Engineer: A glycine in a helical stretch marks this site on cfp10A, the 9.5 kDa bacterial culture filtrate antigen. With no side chain, it leaves the backbone exposed.

The target sequence: MSVTVSIPTIMRGLTGGEKRVQAEGATLSALIENLDANHPGLAERLLKDGKLNRFVNIYVDDEDVRFAGGLAAEVPEGASVTILPAVAGGAPDLR

The starting nanobody, numbered sequentially along its chain: EVQLVESGGGLVQAGGSLRLSCVASGIILEKHAIAWYRQPPGNERDWVATIYKENIKYADSVKGRFTVSRDNAKNTLYLQMNSLEPEDTATYYCWDIFAEIWGQGTLVTVSS

Computed backbone of the complex, before any changes:
């Protein structure tokens, strides 16, 4: 169930500078829990009141999870998960 | 409402030291994940260091030279920069990862 998660520059302070990390979870909610266990603070940044943060976009193999079940979205084995901020706040790119 | 204000930048010769400050208002720094980033001239912002609760992380390029500390009574984060190199020349920013707020930045120039 290990997947590669791409971390935007503005969150890399939580991953010790890593732009890609490995995580586990068959659903998005389980994946976020695993991410936070290894990189404390990611759940707080990705979730608000137990729901996906409105200002964060998450894609599983290029599909926006909001159209695939939100936190219940399936994360296939070997998937690529991309986290992007919803607004480009002055950075040269969204990554 | 939420503000981060950096100060302490300036011109220093290689091998020198500077201490940067980031004063926060509208949040309690101790409860947030706060990072220092830097933007060298003509380049992208790069992560420098993060403090969250008792956990402090540093980029490899600054380990052993830079030290982060927090004064909770003053709601202020510090970056002590020692053994500065010309490659450390950049605008340094305080970034609240949770509130998504940048400071205005403070320029550090390290001359050889």
């Amino acid at each position: 169930m290990s997947v590669t998660v791409s971390i935007p520059t503005i969150m890399r302070g939580l991953t010790g500078g890593e732009k890609r990390v490995q995580a586990e979870g068959a659903t998005l909610s389980a994946l976020i829990e695993n991410l936070d266990a290894n990189h404390p603070g990611l759940a707080e940044r990705l979730l608000k009141d137990g729901k996906l943060n409105r200002f964060v976009n998450i894609y599983v193999d290029d599909e926006d999870v909001r159209f695939a079940g939100g936190l219940a979205a399936e994360v296939p084995e070997g998937a690529s998960v991309t986290i992007l901020p919803a607004v480009a706040g002055g950075a040269p790119d969204l990554r | 409402e939420v503000q981060l204000v950096e100060s302490g930048g300036g011109l220093v010769q290689a091998g020198g030291s500077l201490r940067l400050s980031c004063v926060a208002s509208g949040i309690i720094l101790e409860k947030h994940a706060i990072a220092w980033y830097r933007q060298p001239p003509g380049n992208e912002r790069d992560w420098v260091a993060t403090i969250y609760k008792e956990n402090i992380k540093y980029a490899d390029s600054v380990k052993g030279r830079f030290t982060v500390s927090r004064d909770n009574a003053k709601n202020t984060l510090y970056l002590q920069m020692n053994s500065l190199e010309p490659e450390d020349t950049a605008t340094y920013y305080c970034w609240d990862i949770f509130a998504e707020i940048w400071g205005q930045g403070t320029l550090v120039t390290v001359s050889s």

How do they meet?

Analyst: All structures and binding changes here come from computer prediction, not laboratory measurement. That glycine is target G13, whose backbone hydrogen-bonds to binder Y37 and T50. Binder W47 lies over target G13, G16 and G17, and Y52 rests on target P40 and G41. In the binder's CDR3, W95, I97, F98 and E100 cover a patch including target I10, L14, E44 and R45.

Engineer: What happens with A33P and T50K in the binder?

Analyst: They are predicted to diminish binding sharply, leaving no reliable pose. A33 in CDR1 only grazes target L14, while T50 in CDR2 fits against target G13. Lysine may be too long there, or proline may distort the backbone.

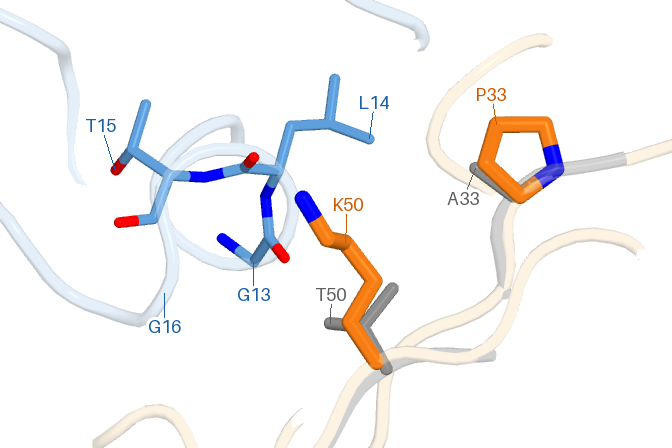
T50K and A33P are overlaid on the earlier pose, with old side chains gray, new ones orange and target G13, L14, T15 and G16 blue. Here and below, any dashes link polar atoms that lie close in one sampled model; the text counts only contacts that most of the models share.

Engineer: And H32D with I56T?

Analyst: This pair is predicted to boost binding and becomes the best design so far. Neither position, in CDR1 and CDR2 respectively, touches the target consistently before or after, so contacts don't explain the gain.

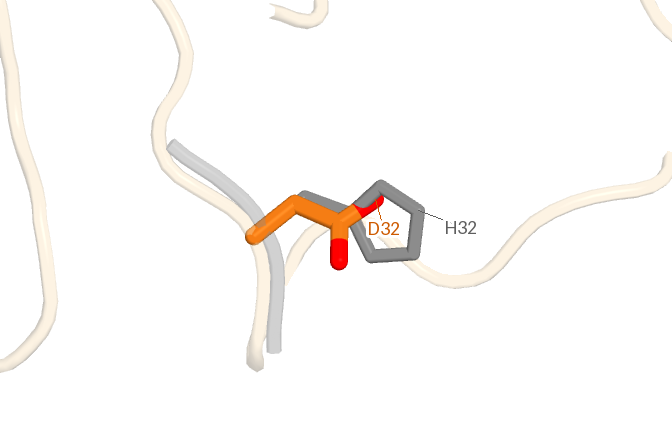
H32D is shown with no target residue close enough to draw.

Engineer: On that background, what about T50F and F98I?

Analyst: Predicted binding diminishes greatly, and the pose becomes uncertain. Phenylalanine cannot make T50's hydrogen bond to target G13, and isoleucine replaces a flat ring lying on target G41, E44 and R45. Either could be responsible.

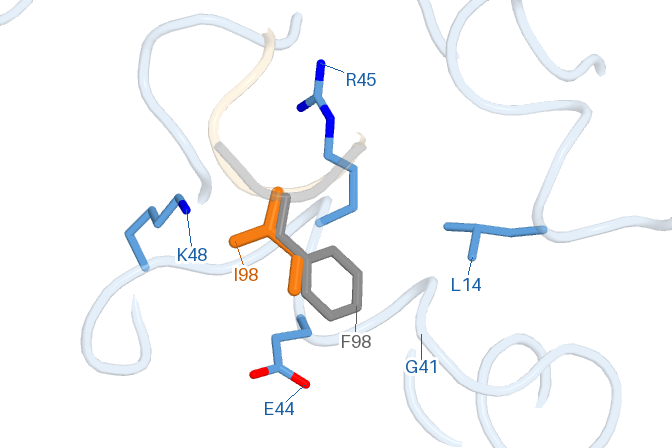
F98I is overlaid on the earlier pose near target L14, G41, E44, R45 and K48.

Engineer: How does K57R fare?

Analyst: Predicted binding hardly moves, so K57 stays. This CDR2 lysine brushes target G13, L14 and G16, whereas arginine hydrogen-bonds to the L14 backbone. Binder F98 also gains contact with L14, but binder Y52 loses a hydrogen bond to target E44, so the changes may cancel.

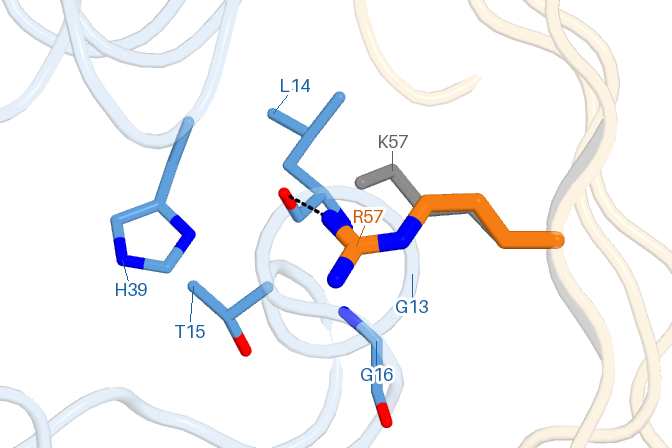
K57R appears beside target G13, L14, T15, G16 and H39.

Engineer: What about Y52H with I97E?

Analyst: The candidate is predicted to diminish binding heavily, and no dependable pose emerges. Binder I97 nestles against target G13, L14 and R45, where burying a charge is probably costly. Histidine also shrinks the CDR2 ring covering target P40 and G41.

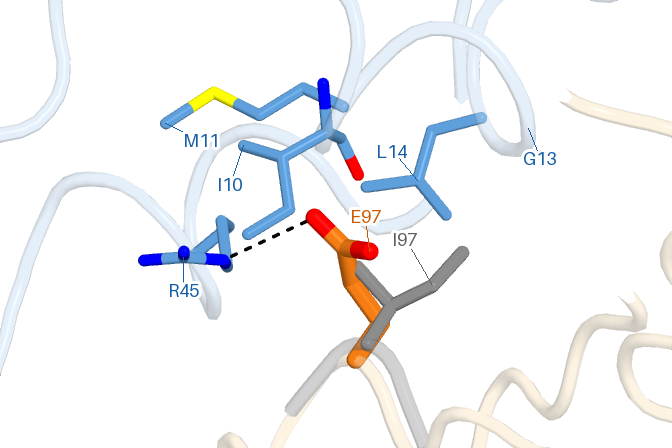
I97E appears with target I10, M11, G13, L14 and R45.

Engineer: And L29I with A99K?

Analyst: A boost in binding is predicted, making this the best design so far. Neither CDR1 position 29 nor CDR3 position 99 has lasting target contact, before or after. Elsewhere, the binder's own R45 and W102 meet target L94, and F98 reaches target L14, though Y52 loses its bond to target E44. Any benefit seems indirect.

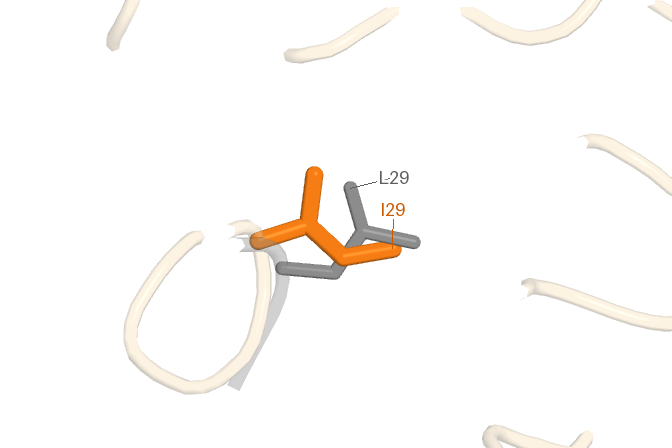
L29I is shown without any target residue in drawing range.

Engineer: What do Y52R and E100Y do to that design?

Analyst: They are expected to diminish binding severely, with no trustworthy pose. Binder E100 forms a salt bridge with target R45 and a hydrogen bond with N53. Tyrosine removes that charge and adds bulk, while arginine replaces the ring on target P40 and G41. Their effects can't be separated.

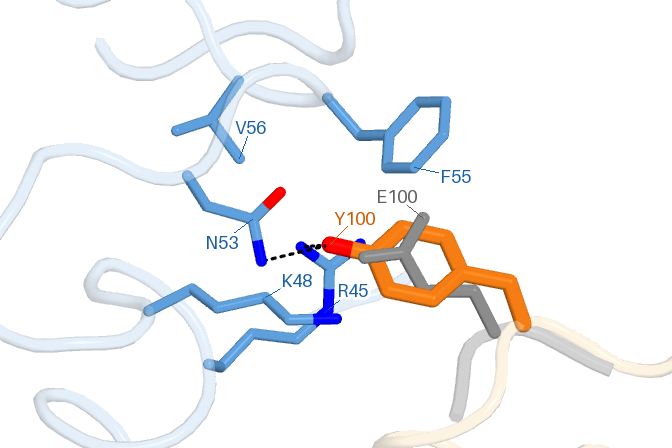
E100Y appears among target R45, K48, N53, F55 and V56.

Engineer: How about I97N and F98E?

Analyst: Predicted binding diminishes steeply, and the placement is unresolved. Both original side chains contact target L14, so polar replacements probably break up a hydrophobic patch. Glutamate at 98 could also repel target E44.

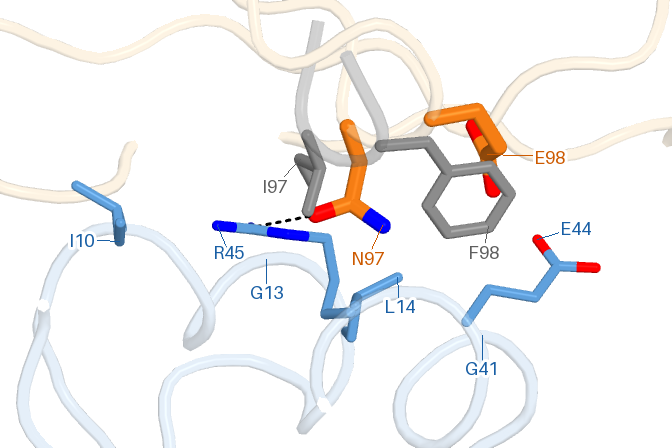
I97N and F98E are shown with target I10, G13, L14, G41, E44 and R45.

Engineer: And W95Y alone?

Analyst: It is predicted to boost binding and is carried forward. Tryptophan packs against target I10 and hydrogen-bonds to its backbone, while tyrosine keeps only the packing. Binder W47 gains contact with target R12, and the contacts with target L94 disappear. The smaller ring may let the surfaces settle together better.

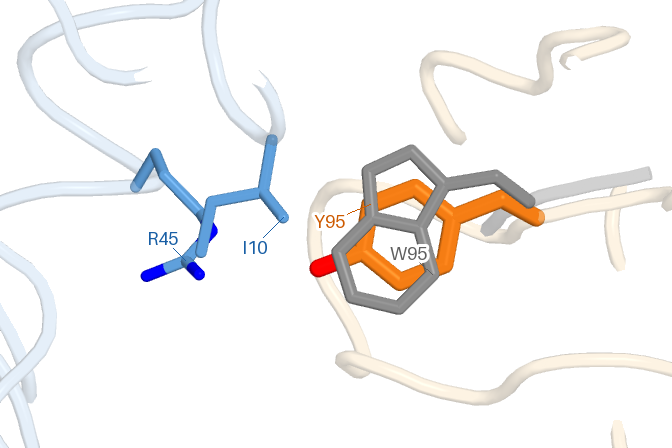
W95Y appears beside target I10 and R45.

Engineer: With Y95 in place, what about F98N and E100D?

Analyst: Together they are predicted to diminish binding substantially. Asparagine hydrogen-bonds to target E44, but F98's packing on target L14, G41 and E44 and its backbone bond to K48 are gone. Aspartate keeps only the salt bridge to target R45, and binder W47 loses target R12. One new hydrogen bond apparently can't repay those losses.

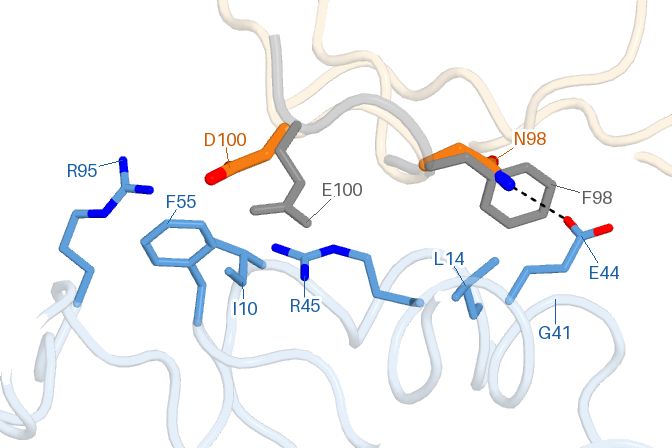
F98N and E100D are shown with target I10, L14, G41, E44, R45, F55 and R95.

Engineer: What about T50Q with I97M?

Analyst: The prediction is greatly diminished binding, without a credible pose. Both mutations replace compact, branched side chains against target G13 with longer, flexible ones. They preserve the broad chemistry, so shape may matter at one or both positions.

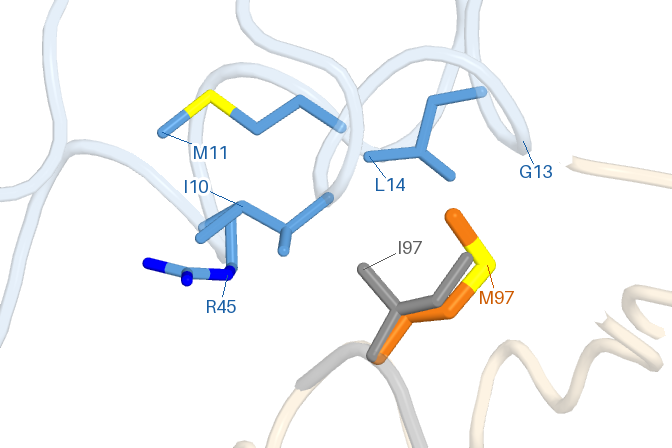
I97M is overlaid on the earlier pose near target I10, M11, G13, L14 and R45.

Engineer: And Y52R with Y95P?

Analyst: This candidate is predicted to diminish binding by a wide margin. Arginine trades packing on target P40 and G41 for a salt bridge with E44. Proline still touches target I10, but the pose shifts: binder I97, E100 and W102 move onto I10, and I97 loses its packing on target R45. Removing either ring could unseat the interface.

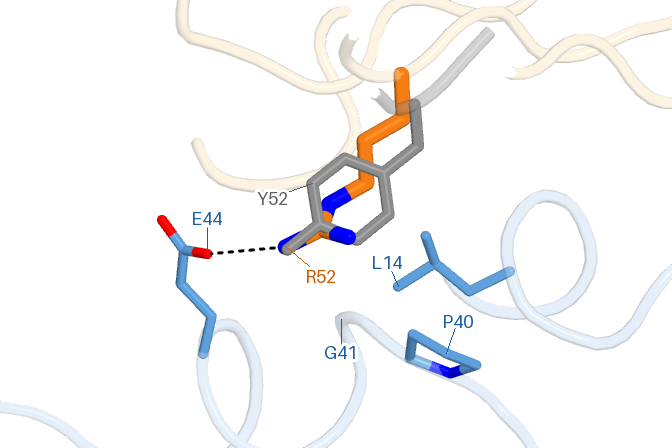
Y52R appears with target L14, P40, G41 and E44.

Engineer: How do F98M and E100G fare?

Analyst: Predicted binding stays about level, and neither is kept. Methionine still covers target G41 and E44, though not L14, while glycine gives up the bonds to target R45 and N53. Binder K57 gains a hydrogen bond to target L14, but binder D32 nears the like-charged target E44. The salt bridge seems dispensable in this combination.

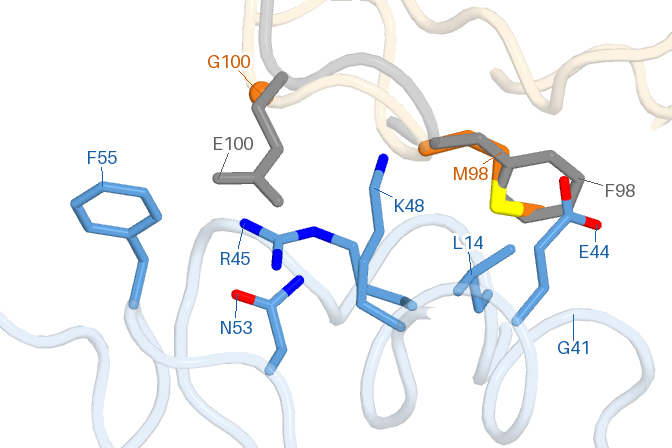
F98M and E100G are shown with target L14, G41, E44, R45, K48, N53 and F55.

Engineer: And E100D by itself?

Analyst: No real change in binding is predicted, so E100 remains. The shorter acid keeps the packing and salt bridge with target R45, although the bond to target N53 and F98's bond to target K48 are lost. This points to F98N as the main liability in their earlier pairing.

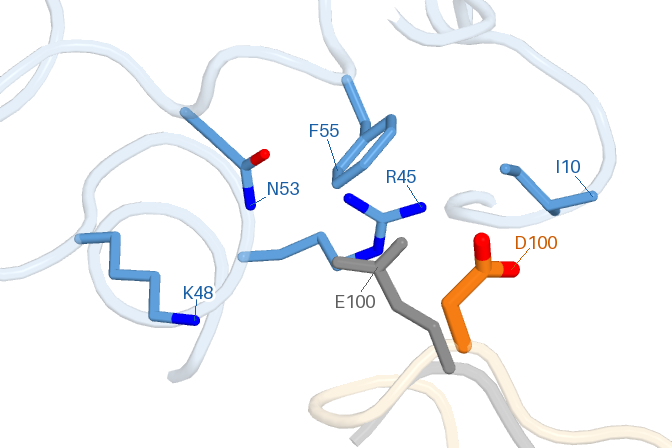
E100D appears with target I10, R45, K48, N53 and F55.

Engineer: What about Y52E with Y95W?

Analyst: Binding is expected to diminish drastically, with no convincing pose. Tryptophan sits against target I10 in earlier designs, so Y52E is the likelier cause. It strips the ring from target P40 and G41 and brings negative charge near target E44.

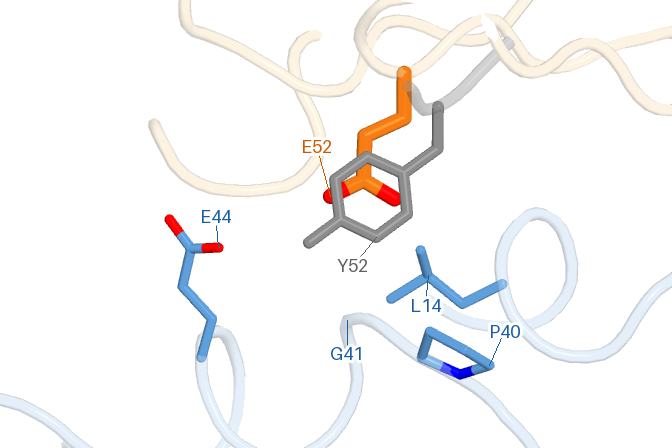
Y52E is shown beside target L14, P40, G41 and E44.

Engineer: And K57M with I97K?

Analyst: They are predicted to diminish binding strongly, leaving the pose undetermined. K57 only skims the target, so suspicion falls on lysine at 97, which would put positive charge against target L14 and R45.

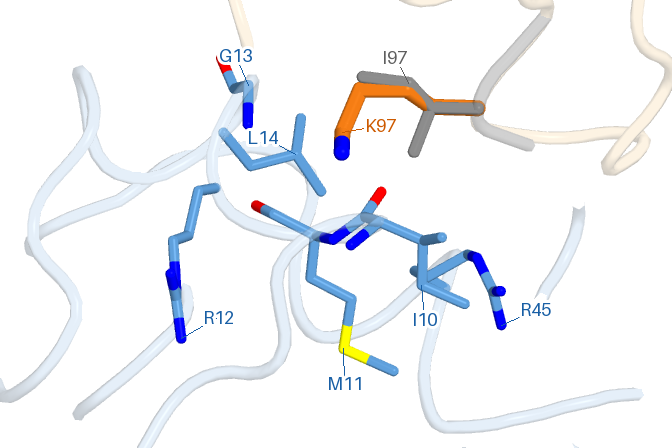
I97K is overlaid on the earlier pose near target I10, M11, R12, G13, L14 and R45.

Engineer: Which design comes out best overall?

Analyst: The one carrying L29I, H32D, I56T, W95Y and A99K. It has a confidently modelled interface and is predicted to bind far better than the start.

Its sequence: EVQLVESGGGLVQAGGSLRLSCVASGIIIEKDAIAWYRQPPGNERDWVATIYKENTKYADSVKGRFTVSRDNAKNTLYLQMNSLEPEDTATYYCYDIFKEIWGQGTLVTVSS

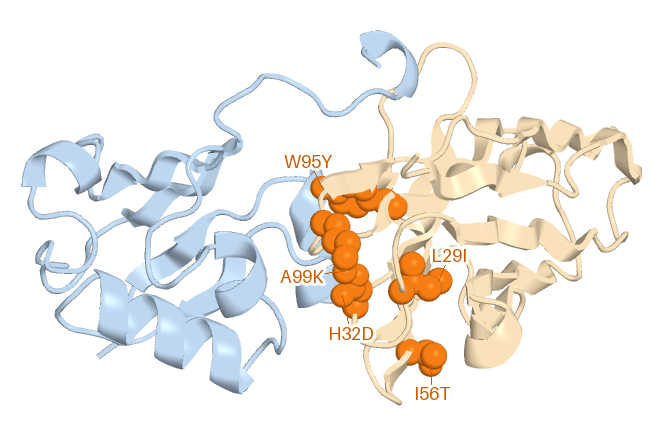
The final complex shows the target in pale blue, the binder in pale orange and the changed side chains as orange spheres.

Engineer: So what does this target want from a binder?

Analyst: The predictions favor close cover of the helix around target G13. Binder Y37 and a small T50 hydrogen-bond to its backbone, W47 lies across it, and Y95 suits target I10 better than tryptophan does. Binder I97 supplies a branched hydrophobe against target L14 and R45, and Y52 a ring over target P40 and G41. Position 98 favors phenylalanine, with methionine tolerated alongside E100G. Position 100 is more forgiving, and either acid pairs with target R45.

The predictions disfavor longer side chains at 50, polar or charged ones at 97 and 98, and loss of tyrosine at 52, although that evidence all comes from paired mutations. They favor keeping this packing over trading it for a new hydrogen bond or salt bridge.